# Refining a Nanobody Against RlpA, One Substitution at a Time

The target is the endolytic peptidoglycan transglycosylase RlpA, from bacteria.

Target sequence: MKRCFLPLLLVSLLAGCAGSNMTGSGTGATERGNATYYAQRYGGRLTASGERLDLSAMTAAHRTLPFGTRVRVTRQDTGRQVTVRINDRGPYGRGRIIDLTPAAARRIGLIQAGVAPVSIEVVGQR

Starting nanobody, numbered sequentially along the chain like the target: QVQLQESGGGLVQAGGSLRLSCAASGTIFSILDTGWYRQAPGKERELVAGIFRSGIIDYADSVKGRFTISRDNAKNTVYLQMNSLKPEDTAVYYCAVFVPIPGTGHYTAIYWGQGTQVTVSS

This is the structural model for those sequences.
């Protein structure tokens, strides 16, 4: 009898508590700053991760987040959001925290704005 | 002008070690993103290790625990210590630096060294 109860209790506690999902105020770090986007002429260049820059992919540059990290980018002035994968380094200066591909930038209206205040929230790691 | 000079490649037996060096002129590594990349025959160039001006270091999964990137700011030189080398580490190794382009609002020119061959025999 002892063997049956002990394994079930441990599994139930782990699954139940973890299964409440960390969808609340986020499971990762958040950061505020300005977002910009890559110019079209940079398509195909090697990124710091070694991937080629695909301007149509949902990817971005960040100073410190590990490559493969997924972040939700929220425009603070409009509330529009896009999720991107970090595959490059930068930007470095002037309040900028993230550079998006043009495809990701279009999702949040950044192409016409040029630069916009955003918050970013880590939502996963690959 | 920015110039990068790699050295320290060569032939080594599996399990051996090598230390690559990349000396820069015309720029300063301590204020820039830098890294070591490699290209095996018939493969795309891939990141091996990056040391970024924020102080963050990244390694490719295939080299974690075996390779160590470091920077000597006084010598303006970036190193790659490669231990426990395997035949699959055979490649041309390149140093790179990402230099901001003024007035673009964005980003960087990539300067590459000429590469140094590392060959690991079994």
């Amino acid at each position: 009898m002892k063997r049956c109860f002990l394994p079930l209790l441990l599994v139930s506690l782990l699954a139940g508590c973890a299964g409440s999902n960390m969808t609340g105020s986020g499971t990762g770090a958040t950061e505020r700053g300005n977002a910009t986007y890559y110019a079209q002429r940079y398509g195909g260049r090697l990124t710091a991760s070694g991937e080629r820059l695909d301007l149509s992919a949902m990817t971005a540059a960040h100073r410190t987040l590990p490559f493969g990290t997924r972040v939700r980018v929220t425009r603070q002035d409009t509330g529009r959001q896009v999720t991107v994968r970090i595959n490059d380094r930068g930007p470095y200066g002037r309040g900028r925290i993230i550079d998006l591909t043009p495809a990701a930038a279009r999702r949040i209206g950044l192409i016409q704005a040029g630069v916009a205040p955003v918050s970013i929230e880590v939502v996963g790691q690959r | 002008q920015v110039q990068l000079q790699e050295s320290g490649g060569g032939l080594v037996q599996a399990g051996g070690s090598l230390r690559l060096s990349c000396a820069a002129s015309g720029t300063i590594f301590s204020i820039l993103d830098t890294g070591w990349y490699r290209q095996a025959p018939g493969k795309e160039r891939e990141l091996v290790a990056g040391i970024f001006r924020s102080g963050i270091i990244d390694y490719a999964d295939s080299v974690k625990g075996r390779f160590t990137i470091s920077r000597d700011n006084a010598k303006n030189t970036v190193y790659l210590q490669m231990n426990s080398l395997k035949p699959e580490d055979t490649a041309v190794y390149y140093c790179a630096v990402f230099v901001p382009i003024p007035g673009t609002g964005h980003y960087t020119a990539i300067y590459w060294g000429q590469g140094t061959q590392v060959t690991v025999s079994s």

The structures here are computed, and each effect is read from a structure prediction model's view of the interface, with no experiment behind it.

## The CDR2 acid and the CDR3 loop

The first candidate carries D58W. Asp58 sits in the binder's CDR2, where it packs against the target's Phe67 and forms a salt bridge with the target's Arg89. After D58W, the binder is predicted to show a large loss in affinity relative to the best design so far, which stays the starting nanobody. The model does not settle on a position for Trp58. A likely reason is charge: tryptophan is bulky and neutral, so it cannot replace the acid's salt bridge to Arg89.

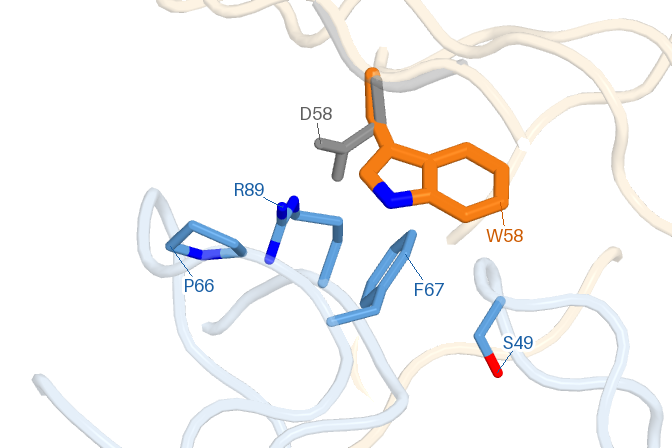
Close-up of D58W laid onto the earlier design's pose, with the old side chain gray, the new one orange, and the target's Ser49, Pro66, Phe67 and Arg89 blue. These views use one predicted model apiece and draw its polar contacts as dashes; the text goes by what most predictions agree on, which may be fewer bonds.

The next candidate carries G105L, in CDR3. Gly105 has no side chain beyond a hydrogen and makes only light contact with the target's Arg96. With G105L in place, the binder plausibly binds the target about as well as before, by prediction, and the best design so far is unchanged. Leu105 also makes only slight contact with Arg96. Elsewhere, the binder's Tyr37 gains packing on the target's Gly50 and its Tyr107 hydrogen-bonds to the backbone of Ala39, while the binder's Arg45 no longer packs on Leu46. The weak contact before and after suggests that this position lies at the edge of the interface, where added greasy bulk has little to act on.

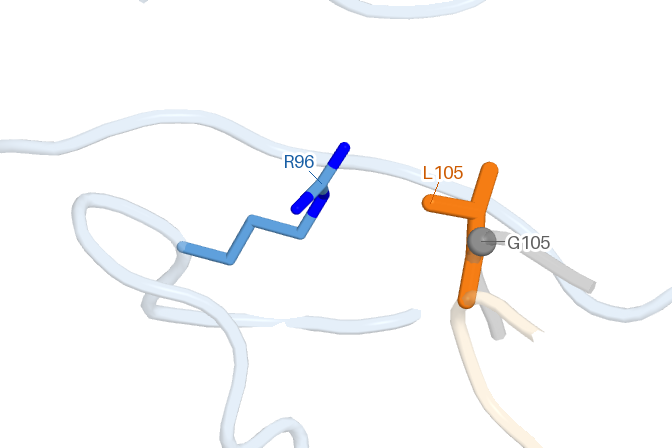
Close-up of G105L beside the target's Arg96.

Two CDR3 substitutions come together in the next candidate, F98L and T104S. Phe98 packs on the target's Thr47 and Ala48, whereas Thr104 has no lasting contact with the target. The predicted effect of the pair on binding is strongly negative, and the best design so far remains the starting nanobody. Neither new side chain is placed with confidence. Leucine lacks the flat aromatic ring of phenylalanine, which may weaken the packing on Thr47 and Ala48, but the pair was not separated, so the loss cannot be pinned on either substitution.

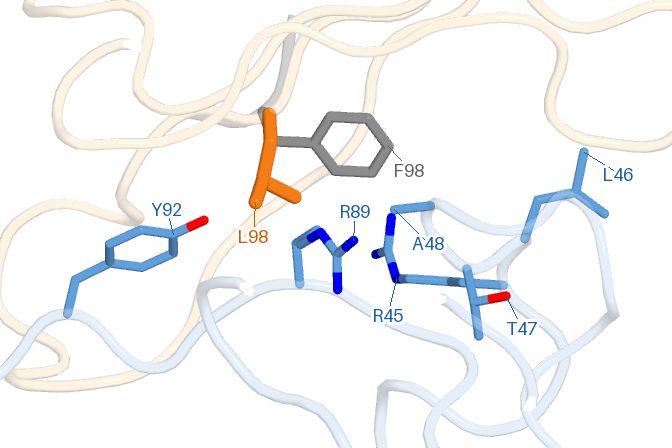
Close-up of F98L with the target's Arg45, Leu46, Thr47, Ala48, Arg89 and Tyr92.

## CDR1 and the far side of CDR3

The next candidate carries D33W, in CDR1. Asp33 packs against the target's Tyr92 and hydrogen-bonds to it. After D33W, the binder is expected to show a large loss in affinity relative to the best design so far, which is kept as it was. The new tryptophan has no clear position in the model. It is much larger than aspartate and carries no charge, so it probably cannot fill the same small, polar role beside Tyr92.

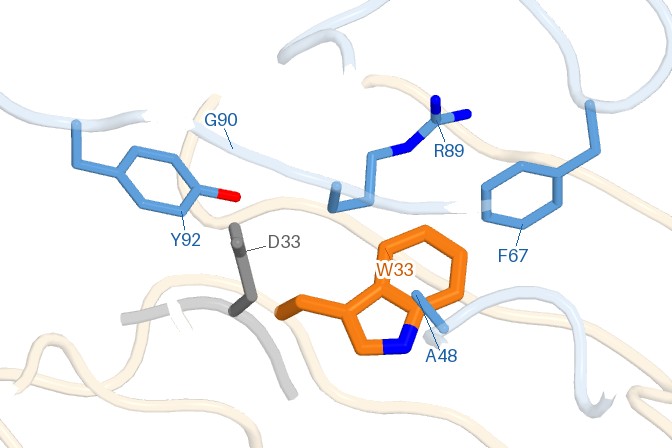
Close-up of D33W with the target's Ala48, Phe67, Arg89, Gly90 and Tyr92.

Position 105 is now tried with a polar residue, G105N, where glycine touches Arg96 only lightly. With G105N in place, the binder plausibly binds the target better, according to the model, and this candidate becomes the best design so far. Asn105 makes slight contact with the target's Arg96 and Asp99. Elsewhere, the binder's Tyr37 now packs on Leu46 in place of the binder's Arg45, and its Asp61 forms a salt bridge with the target's Arg126. Asparagine's polarity may suit the two charged neighbors, but such faint contacts do not fully explain the gain.

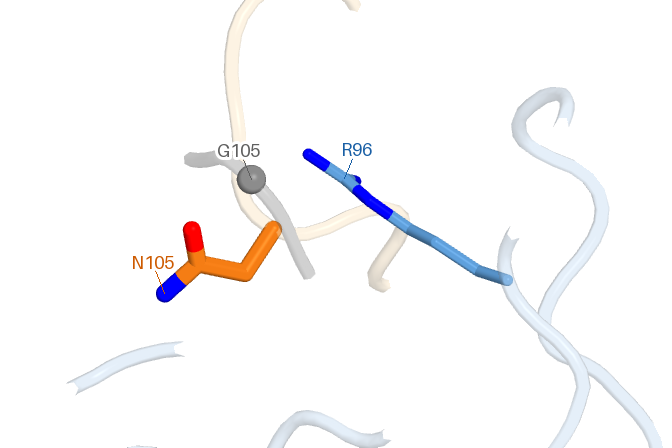
Close-up of G105N beside the target's Arg96.

The next candidate adds T108K to the design that carries Asn105. Thr108, in CDR3, uses its backbone to hydrogen-bond to the target's Arg45. The predicted effect of T108K on binding is strongly negative, so the design with Asn105 alone is kept. The model gives Lys108 no dependable position. Lysine brings a positive charge close to an arginine that is also positive, and repulsion between them is a plausible cause.

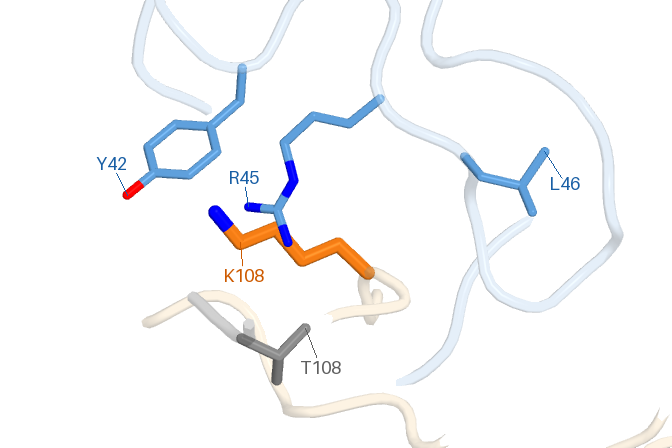
Close-up of T108K laid onto the earlier design's pose, with the target's Tyr42, Arg45 and Leu46.

## The CDR2 face

Two neighbors in CDR2 change in the next candidate, F52D and R53K. Phe52 packs on the target's Phe67 and Arg89, and Arg53 packs on the target's Tyr92. After F52D and R53K, the binder is modelled with a large loss in affinity relative to the best design so far, which does not change. Both new side chains are left without a clear position. F52D swaps a large aromatic ring for a small acid, which probably costs the packing on Phe67. R53K keeps the positive charge, but its own share of the loss is unknown.

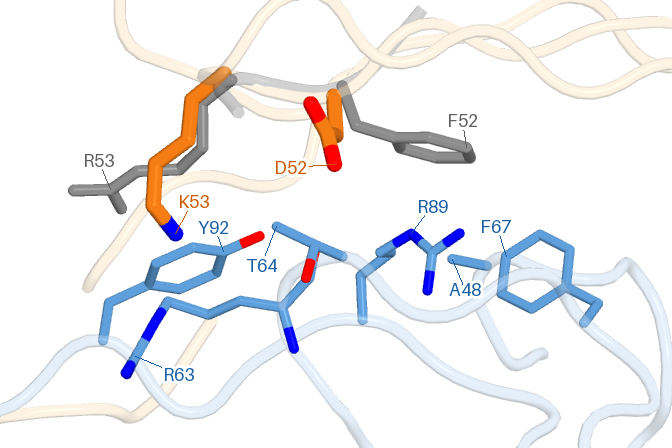
Close-up of F52D and R53K laid onto the earlier design's pose, with the target's Ala48, Arg63, Thr64, Phe67, Arg89 and Tyr92.

The next candidate carries I56Y. Ile56, also in CDR2, packs on the target's Thr64. With I56Y in place, the binder plausibly binds the target worse, again as a prediction, and the best design so far still has Ile56. Tyr56 is not placed reliably. The likely problem is size, since tyrosine is considerably larger than isoleucine and may not fit beside Thr64.

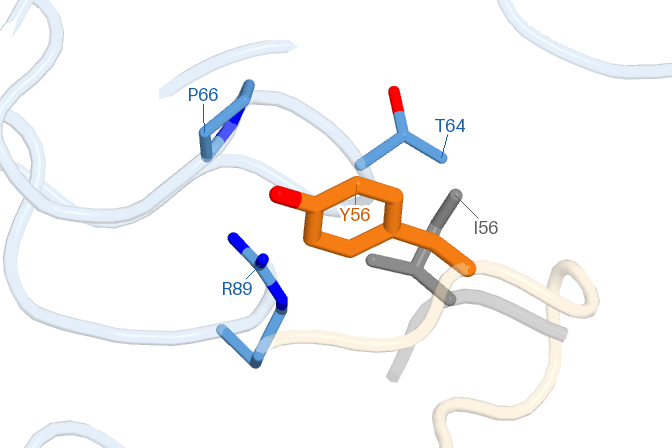
Close-up of I56Y with the target's Thr64, Pro66 and Arg89.

R53Q is tested next, by itself. Arg53 packs on the target's Tyr92, and glutamine is a shorter, uncharged but still polar replacement. The predicted effect of R53Q on binding is negative, and Arg53 is retained. Gln53 still packs on Tyr92, so that contact alone does not account for the result. The missing positive charge may matter. The binder's Glu44 also loses its salt bridge with the target's Arg52, a change away from the substitution itself.

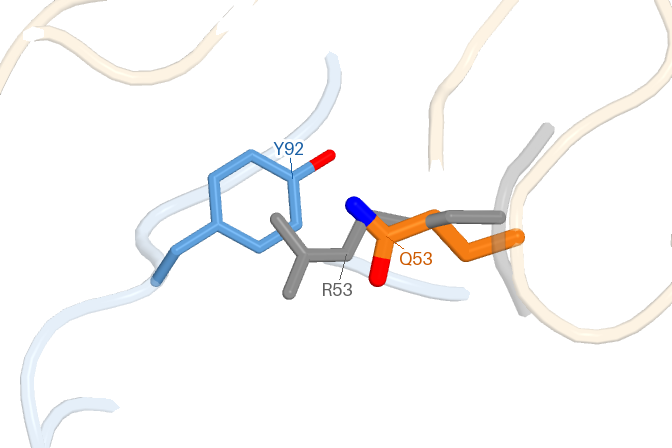
Close-up of R53Q beside the target's Tyr92.

## CDR3 and CDR2 by turns

The next candidate carries N105R, in CDR3, replacing the asparagine that lightly touches the target's Arg96 and Asp99. After N105R, the binder is predicted to be at about parity in affinity with the best design so far, which keeps Asn105. Arg105 packs on the target's Thr36 but also brings its positive charge near Arg96. The new packing and the like charges may roughly cancel.

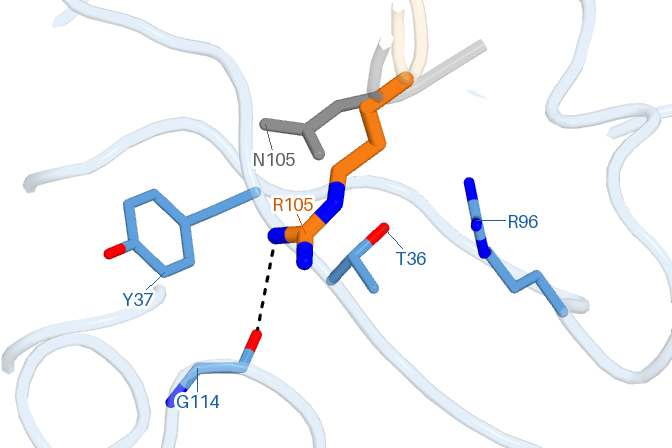
Close-up of N105R with the target's Thr36, Tyr37, Arg96 and Gly114.

In CDR2, F52D and D58Y are made together. Phe52 packs on the target's Phe67 and Arg89, and Asp58 packs on Phe67. With both in place, the binder plausibly binds the target much worse, in the model's estimate, and the best design so far is unchanged. Neither Asp52 nor Tyr58 settles into a clear position. The pair removes an aromatic ring at 52 and an acid at 58, near both Phe67 and the positively charged Arg89. Either loss could contribute, and the result does not divide them.

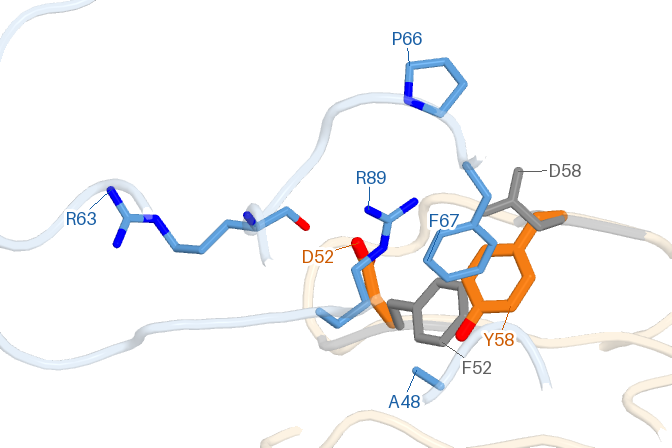
Close-up of F52D and D58Y laid onto the earlier design's pose, with the target's Ala48, Arg63, Pro66, Phe67 and Arg89.

The next candidate pairs D58E in CDR2 with F98W in CDR3. Asp58 packs on the target's Phe67, and Phe98 packs on Thr47 and Ala48. The predicted effect of D58E and F98W on binding is positive, and both join Asn105 in the new best design so far. Glu58 packs on Phe67, hydrogen-bonds to its backbone and forms a salt bridge with Arg89. Trp98 packs on Ala48. Elsewhere, the binder's Ile110 gains packing on the target's Arg45, while its His106 loses a hydrogen bond to Asp99. Glutamate keeps the negative charge on a longer side chain, which may help it engage Arg89, but the pair was not split, so neither substitution can claim the gain.

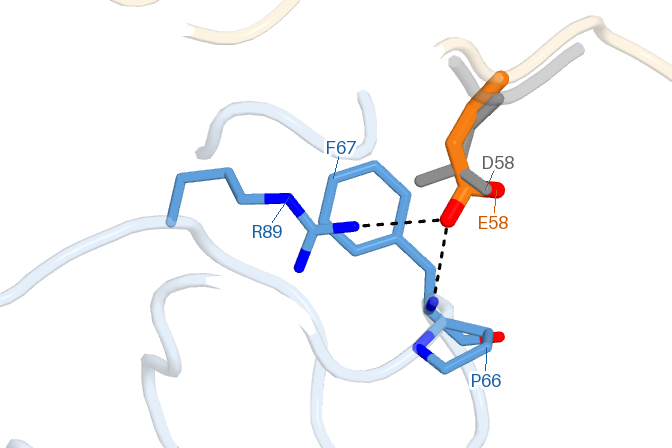
Close-up of D58E with the target's Pro66, Phe67 and Arg89.

The next candidate carries I101A, in CDR3, where Ile101 only grazes the target's Tyr42. After I101A, the binder is expected to show a loss in affinity relative to the best design so far, which retains Ile101. Ala101 has no lasting contact with the target. The binder's Phe52 also stops packing on Ala48, its Ser54 loses a hydrogen bond to the backbone of Arg63, and the backbone of its Thr108 loses one to Arg45. Alanine offers less greasy surface, but the direct contact was so small that the losses elsewhere may matter more.

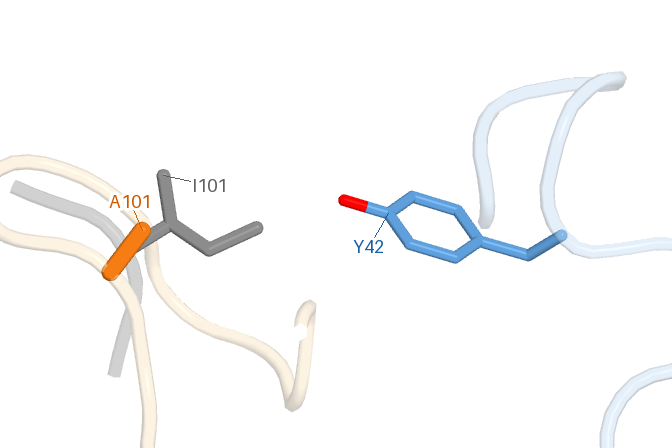
Close-up of I101A beside the target's Tyr42.

## The CDR2 edge at Tyr92 and Thr64

The next candidate carries R53F, placing an aromatic ring where Arg53 packs on the target's Tyr92. With R53F in place, the binder plausibly binds the target much worse, by prediction, and Arg53 stays. Phe53 still packs on Tyr92, and the binder's Leu32 joins it there. However, the binder's Asp33 no longer packs on Tyr92, Phe52 loses Ala48, and Ser54 loses its bond to the backbone of Arg63. Phenylalanine has neither the charge nor the polarity of arginine, a probable factor in the loss.

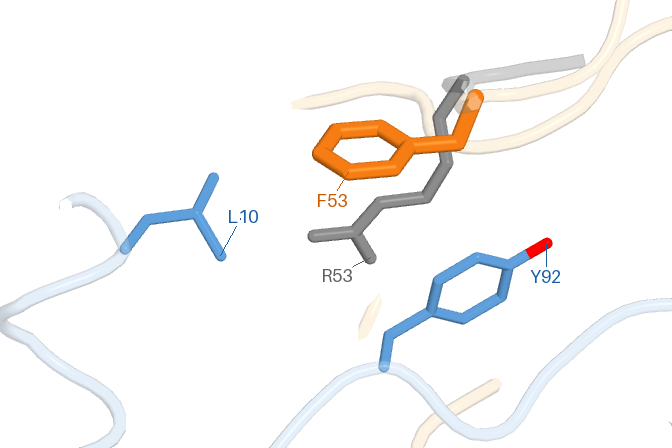
Close-up of R53F with the target's Leu10 and Tyr92.

At position 56, the next candidate carries I56T. Ile56 packs on the target's Thr64, and threonine is a smaller, more polar replacement. The predicted effect of I56T on binding is positive, and Thr56 joins the best design so far. It packs on Thr64 just as isoleucine did. Its smaller size and its hydroxyl group may suit this polar neighbor, although the listed contact is the same before and after.

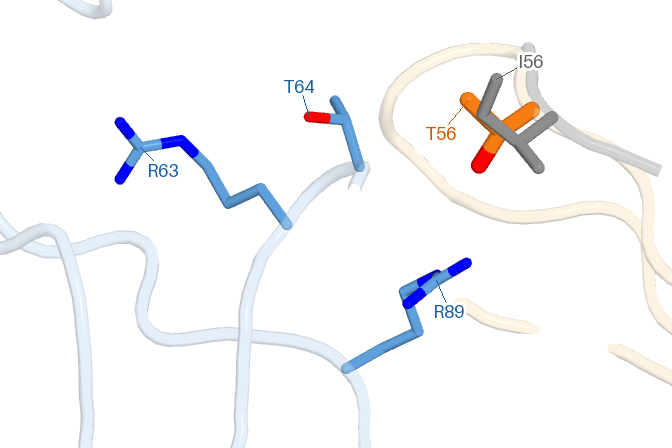
Close-up of I56T with the target's Arg63, Thr64 and Arg89.

The next candidate carries R53I, replacing the arginine that packs on the target's Tyr92 with a greasy, uncharged side chain. After R53I, the binder is predicted to show a large loss in affinity relative to the best design so far, which keeps Arg53. Ile53 still packs on Tyr92. Ser54 exchanges its bond to the backbone of Arg63 for packing on Thr64, Thr56 loses its packing on Thr64, and Phe52 loses Ala48. A backbone hydrogen bond between the binder's Asn105 and the target's Gly93 also appears. Losing arginine's charge and polarity is again a plausible cause.

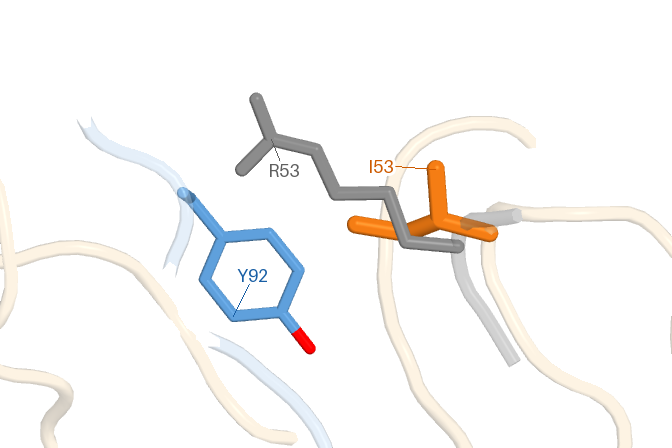
Close-up of R53I beside the target's Tyr92.

The best design overall carries I56T, D58E, F98W and G105N, and is predicted to bind far better than the starting nanobody, with moderate confidence in its modelled interface.

Final design: QVQLQESGGGLVQAGGSLRLSCAASGTIFSILDTGWYRQAPGKERELVAGIFRSGTIEYADSVKGRFTISRDNAKNTVYLQMNSLKPEDTAVYYCAVWVPIPGTNHYTAIYWGQGTQVTVSS

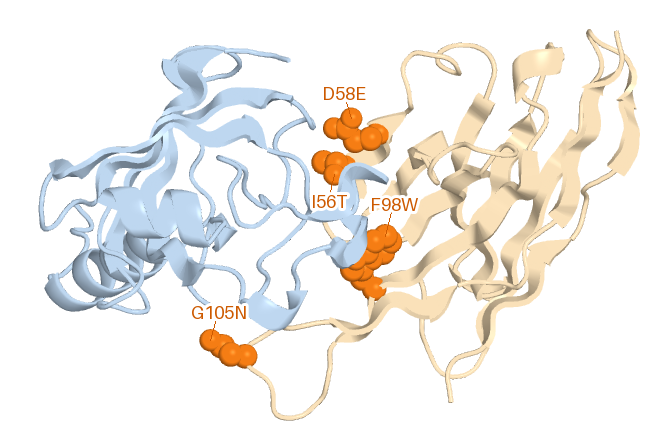
The whole final complex, with the target pale blue, the binder pale orange, and the side chains that differ from the start shown as orange spheres.

## What this target wants from a binder

The predictions favor a binder that meets the target's arginines with acids and its exposed rings with well-matched neighbors. At position 58, they favor an acid beside Phe67 and Arg89. Tryptophan there costs a great deal, and tyrosine appears only in a losing pair. Glutamate belongs to a gaining pair, so its own advantage over aspartate is unproven. At position 33, aspartate suits Tyr92 far better than tryptophan does.

Position 53 favors arginine. Glutamine, phenylalanine and isoleucine all keep packing on Tyr92, yet all are predicted to weaken binding, the two greasy ones most. Contact with Tyr92 is therefore not enough. Lysine was tried only alongside F52D and remains an open question. Phe52 itself looks worth keeping, since both pairs that replace it with aspartate fare much worse, though neither isolates it.

Position 56 favors a modest side chain beside Thr64: threonine over isoleucine, and isoleucine over tyrosine. In CDR3, a large aromatic residue at 98 looks suitable near Ala48, but the evidence for both tryptophan and leucine comes from pairs. Ile101 is better kept than cut back to alanine, and Thr108 is better than a lysine facing Arg45. Position 105 is more forgiving: asparagine improves on glycine, leucine roughly matches glycine, and arginine roughly matches asparagine.

Framework contacts, such as Glu44 with Arg52 and Leu47 with Ser49 and Phe67, are part of the modelled interface but were never varied directly. The main things to avoid are uncharged bulk in place of the acids at 33 and 58, greasy replacements for Arg53, and added positive charge beside Arg45.